Tuning a nanobody against a DUF1871 protein

The target was a DUF1871 domain-containing protein from Bacillota.

Target sequence: MKYNKIEKIINDWDPINLFPYSPPDEYRTEIEKIYNSCDKVCDKEALGRLIYKVFVDEFGDDVFKFNVNKCVEIAGLILSEDTL

Starting nanobody, numbered sequentially rather than by an antibody scheme: QVQLVESGGGLVQAGGSLRLSCAVSGRTYRSDNYGWFRQAPGKEREFVATISGRRGDTLYADSVKGRFTISRDTAKNMVFLQMNSLKIEDTALYYCAVSKKIIYPLYMEPSEVDYWGQGTQVTVSS

No experiments stand behind these structures and binding outcomes; all are computed predictions.

The first trial was R55K+Y104L. Nanobody R55, in the CDR2 loop, formed salt bridges with target D25 and E26, while Y104, in CDR3, rested on target Y21, S22 and P23. The predicted effect on binding, judged against the start, was a large reduction. The variant had no reliable bound position. Losing the broad aromatic ring may have hurt, though either replacement could have been responsible.

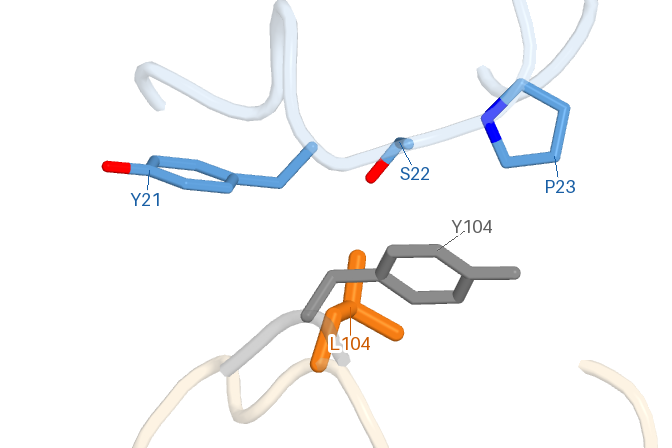
Y104L beside target Y21, S22 and P23, with the old side chain gray, the new one orange and target residues blue. In every panel, a dashed line is a polar contact in that particular model; the description keeps to bonds found in a majority of the models.

Trial 2 applied S31A+I102P to the starting design. S31, in CDR1, hydrogen-bonded to the backbone of target E58 and touched F59; I102, in CDR3, lay against target I16, L18 and F59. The model indicated improved binding, making this the current lead. A31 kept the backbone-to-backbone bond and packed against target E58 and F59, while P102 retained target I16 and L18. The serine hydroxyl seemed dispensable, and proline may have steadied the loop.

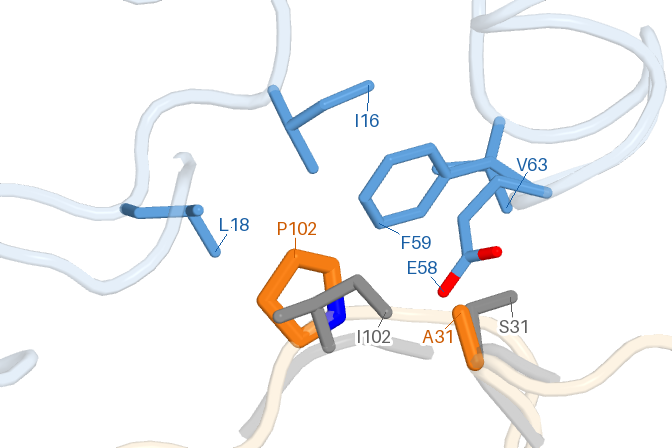
S31A+I102P with target I16, L18, E58 and F59.

Trial 3 made R54T+R55L in CDR2. R54 formed salt bridges with target E26, E30 and E58, hydrogen-bonded to the E26 backbone and touched F59; R55 paired with target D25 and E26 and touched P23. With these replacements, binding would probably be severely compromised. No dependable complex emerged, plausibly because two positive charges had been taken away from an acidic patch.

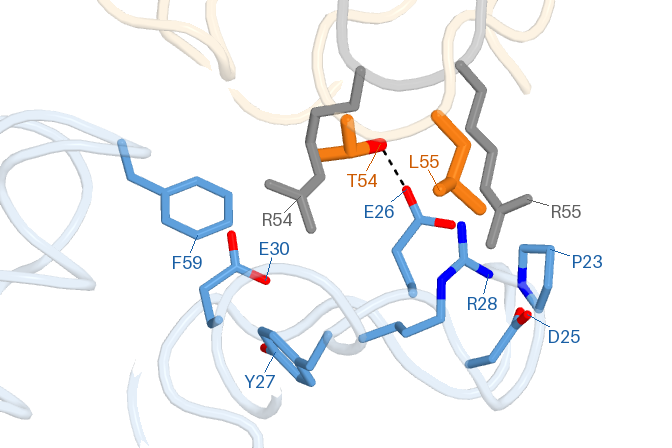
R54T+R55L with target D25, E26, E30 and F59.

Trial 4 was R30K+A31S+P102R. R30, in CDR1, made a salt bridge to target E58 and a hydrogen bond to T29. A31 held the target's E58 backbone, and P102 touched its I16 and L18. The computed effect on binding was detrimental. K30 lost both polar links and sat near the like-charged target K33, while S31 regained its extra hydrogen bond. R102 found no lasting partner, although nanobody I103 now met target L18 and F59. Poorer charge pairing and a shifted loop may both have contributed.

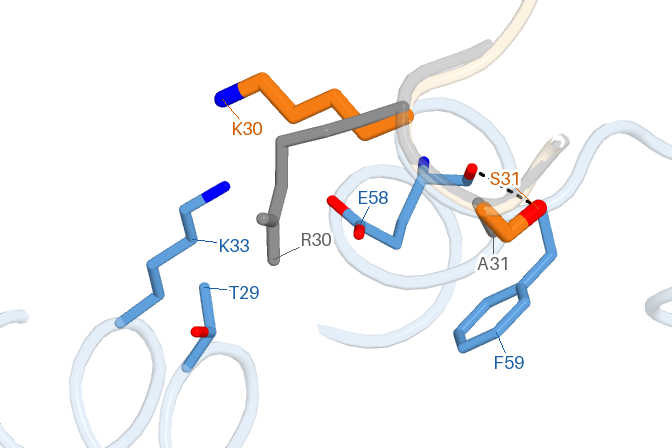
R30K+A31S with target T29, K33, E58 and F59.

Trial 5, R54Y+R55K, returned to the arginines facing target D25, E26, E30 and E58. The pair was predicted to weaken binding sharply. The nanobody could not be placed with confidence, suggesting that a lysine at 55 could not make up for the charge and hydrogen bonds removed at 54.

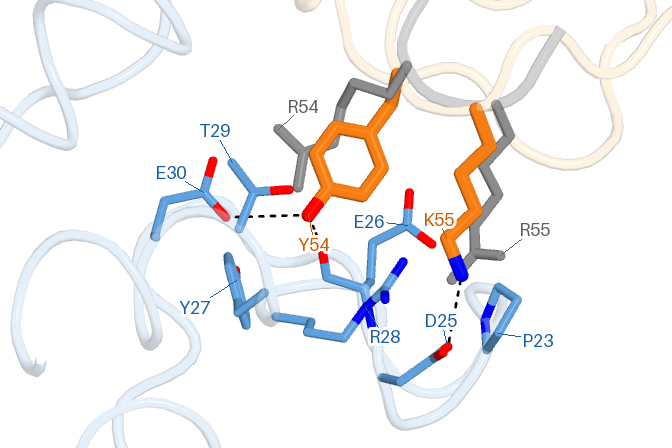
R54Y+R55K with target P23, D25, E26 and E30.

Trial 6 put R54L+R55Y at the same two salt-bridging positions. For this variant, predicted binding deteriorated greatly. Again there was no trustworthy arrangement, perhaps because leucine and tyrosine offered bulk without any charge to balance the target's carboxylates.

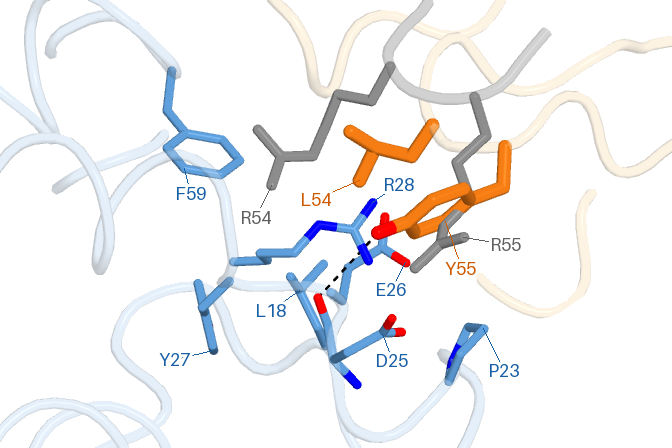
R54L+R55Y with target P23, D25, E26 and F59.

Trial 7 was R55N+Y104T. In the current lead, R55 paired with target D25 and E26, and Y104 covered target Y21, S22 and P23 while hydrogen-bonding to E26. The expected effect on binding was a steep reduction. No clear binding mode remained. As in the first trial, a lost ring was a possible cause, entangled with a change at 55.

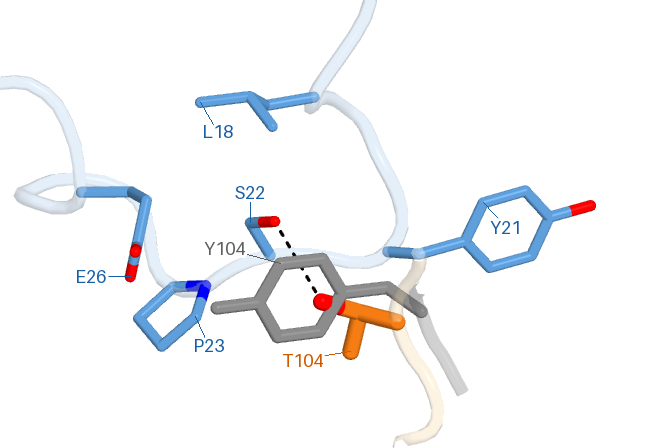
Y104T with target Y21, S22, P23 and E26.

Trial 8 tested Y29M+R54K. Y29, in CDR1, lay across target E58, F59 and G60, and R54 linked three target glutamates. The model reported badly impaired binding, with no convincing complex. Lysine preserved the charge, so arginine's flat, hydrogen-bonding tip may have mattered, or the missing ring at 29 may have done the damage.

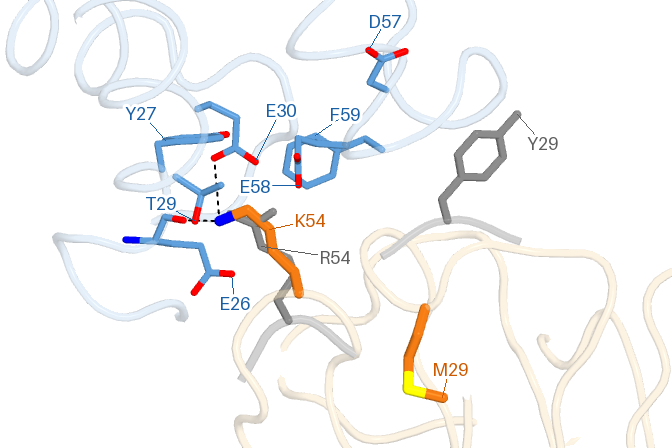
Y29M+R54K with target E26, E30, E58 and F59.

Trial 9 was D32N+R55H. D32, in CDR1, had no stable target contact, while R55 made its salt bridges to target D25 and E26. With these replacements, binding would probably be improved, and the variant became the current lead. H55 packed against target E26 and hydrogen-bonded to it; N32 stayed out of contact. In CDR3, K100 gained a salt bridge to target D62, and K101 took over from P102 at target I16, bonding to its backbone. The salt bridges at 55 thus appeared dispensable. Removing a negative charge at 32 may also have suited this acidic surface.

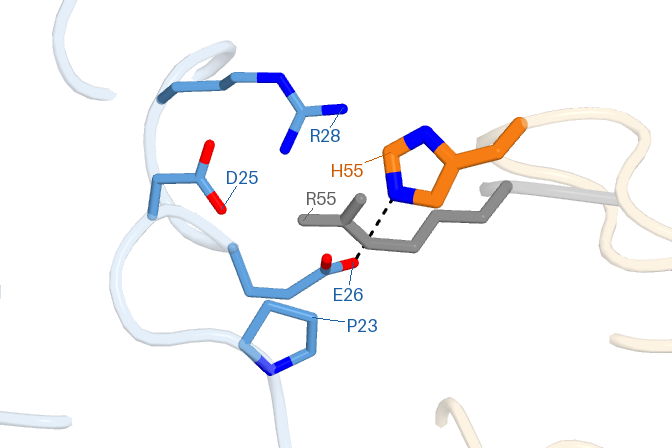
R55H with target P23, D25, E26 and R28.

Trial 10 made N33T+K101R+Y104F. N33, in CDR1, lacked a steady partner, K101 held the target I16 backbone, and Y104 lay over target Y21 to P23 and bonded to E26. The modelled effect on binding was favorable, and all three entered the current lead. R101 kept the backbone bond and now packed against target V63. F104 gave up its hydrogen bond but added target L18, and T33 made no regular contact. Better nonpolar packing was a plausible reason, though no single replacement could be credited.

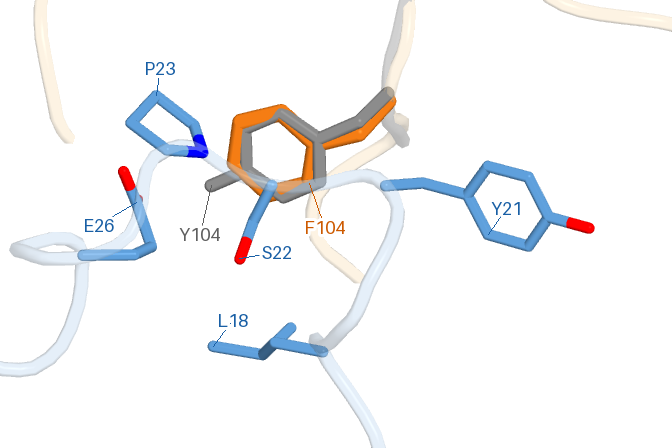
Y104F with target L18, Y21, S22, P23 and E26.

Trial 11 was Y29K+A31K+R54N. Y29 and A31 sat against target E58 and F59, and R54 engaged the target's glutamate cluster. Together the replacements were predicted to weaken binding drastically. No credible bound structure resulted, hinting that positive charges added in CDR1 could not substitute for a well-placed arginine. Lysine may also have crowded position 31.

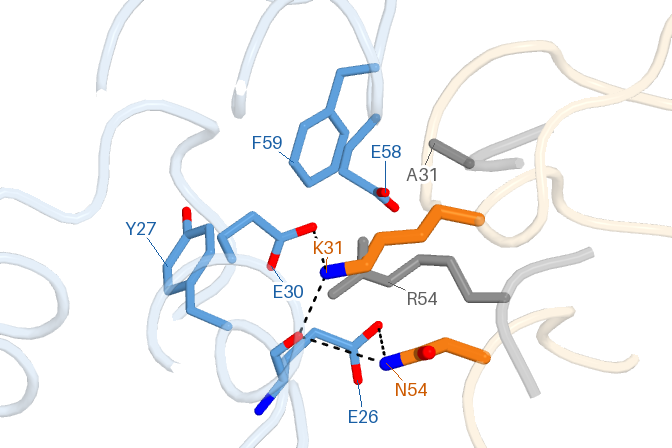
A31K+R54N with target E26, E30, E58 and F59.

Trial 12, Y107R+E109G, changed two CDR3 residues with no consistent target contact. Predicted binding persisted about unchanged, and the current lead stayed. Neither new residue engaged the target, so extra positive charge away from the interface apparently bought little.

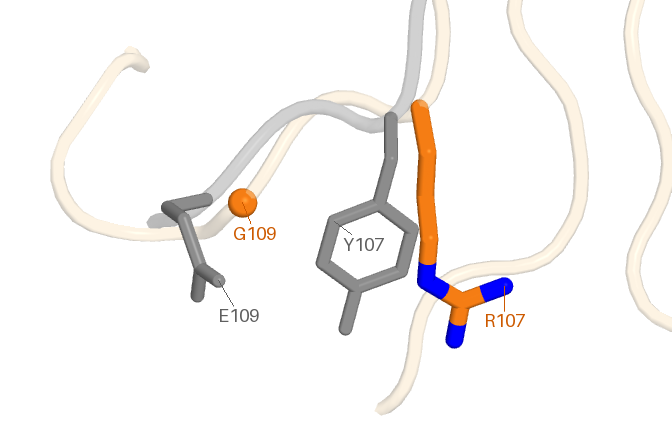
Y107R+E109G, with no target residue near enough to draw.

Trial 13 made I103L+E109G+E112Q, again at CDR3 positions without lasting contacts. Judged against the current lead, the computed effect on binding was roughly neutral, and the set was not kept. The new residues remained unengaged. Nanobody K100 gained packing against target D62 while P102 lost target L18, shifts that may have offset each other.

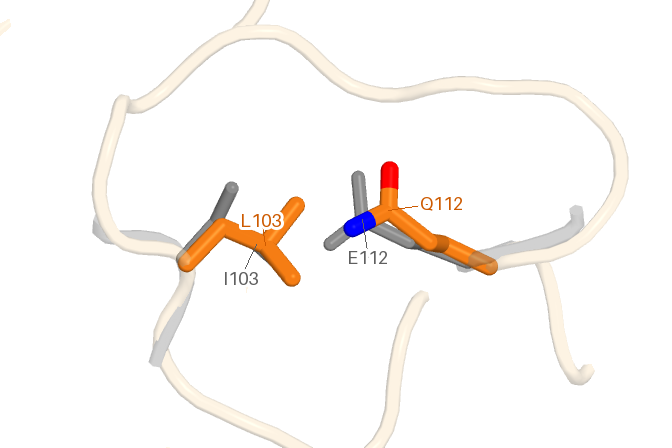
I103L+E112Q, with no target residue within drawing range.

Trial 14 was H55R+R101L+F104Y. H55 bonded to target E26, R101 reached target I16 and V63, and F104 covered the patch around target L18 and P23. The model indicated strongly impaired binding. R55 recovered its salt bridges, and Y104 traded target L18 for its old hydrogen bond to E26. L101 kept target V63 but lost the I16 backbone bond, and nanobody R54 came off target F59. These losses may have outweighed the restored polar contacts.

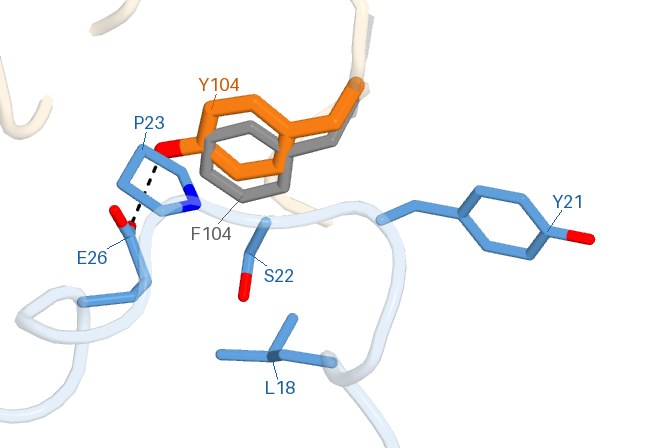
F104Y with target L18, Y21, S22, P23 and E26.

Trial 15 tested R30Y+H55Y+K100D. R30 and K100 formed salt bridges with target E58 and D62 respectively, and H55 bonded to target E26. Binding would probably be heavily compromised by this set. The prediction settled on no firm placement. Both salt bridges had lost their positive partner, and aspartate at 100 may have repelled target D62.

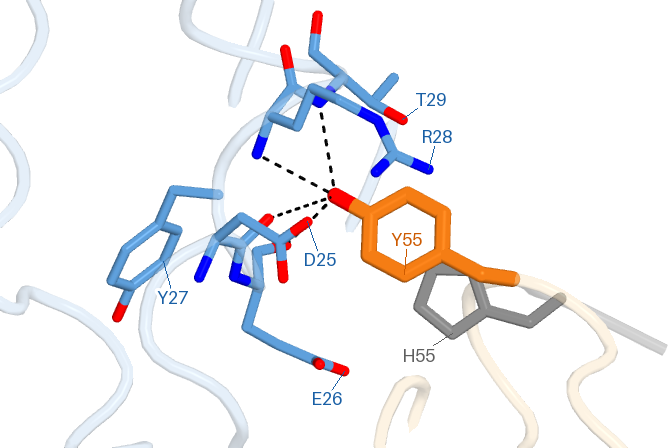
H55Y with target D25, E26, Y27 and R28.

Trial 16, E109G+E112Q, removed two CDR3 acids that had no steady hold on the target. The predicted effect on binding was essentially neutral, leaving the current lead in place. Neither replacement made contact, again suggesting that where a charge sat mattered more than net charge.

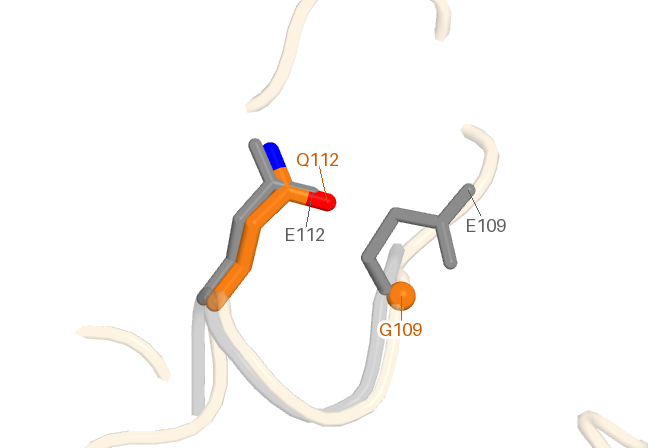
E109G+E112Q, with no target residue close enough to show.

Trial 17 was Y29H+R101Y. Y29 rested on target E58, F59 and G60, while R101 bonded to the target I16 backbone and touched V63. The pair was computed to weaken binding. The smaller H29 lost target E58, and Y101 kept target V63 without the backbone bond. Leucine at 101 had lost the same bond, which pointed to its value, although neither was tested alone.

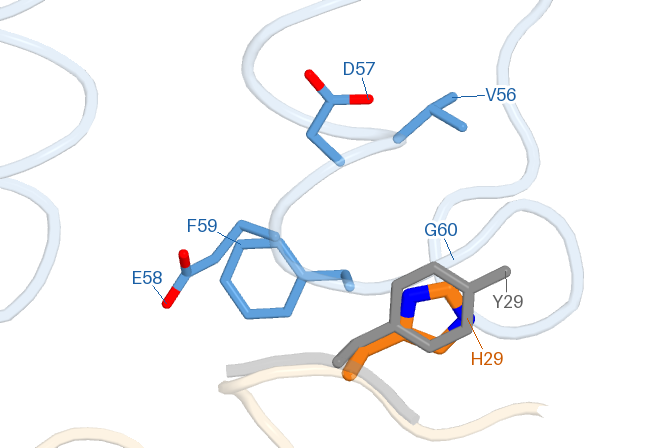
Y29H with target E58, F59 and G60.

The best design overall came from trial 10 and was predicted to bind far better than the start. It carried S31A+D32N+N33T+R55H+K101R+I102P+Y104F.

Final sequence: QVQLVESGGGLVQAGGSLRLSCAVSGRTYRANTYGWFRQAPGKEREFVATISGRHGDTLYADSVKGRFTISRDTAKNMVFLQMNSLKIEDTALYYCAVSKRPIFPLYMEPSEVDYWGQGTQVTVSS

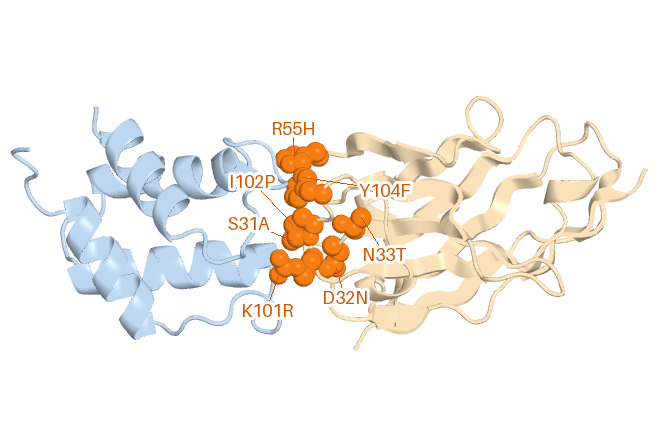
The final complex, with the target pale blue, the nanobody pale orange and side chains that differ from the start as orange spheres.

Against this target, the predictions favored positive side chains placed directly opposite acids: nanobody R54 at target E26, E30 and E58, nanobody R30 at target E58, and nanobody K100 at target D62. Histidine sufficed at 55, and arginine at 101 could both bond to the target I16 backbone and pack against V63. Around these, they favored tyrosine at 29 and a small alanine at 31 against target F59, proline at 102 against target L18 and F59, and an aromatic ring at 104, phenylalanine in the best design, over target Y21 to P23.

Because replacements always came in groups, these preferences remained inferences. The clearest thing to avoid was replacing R54, since every variant lacking it was predicted to bind far worse. The predictions also disfavored sets that replaced Y29, removed the ring at 104, gave up the backbone bond at 101 or broke the salt bridges at 30 and 100, and they showed no gain from charge changes at 107, 109 and 112.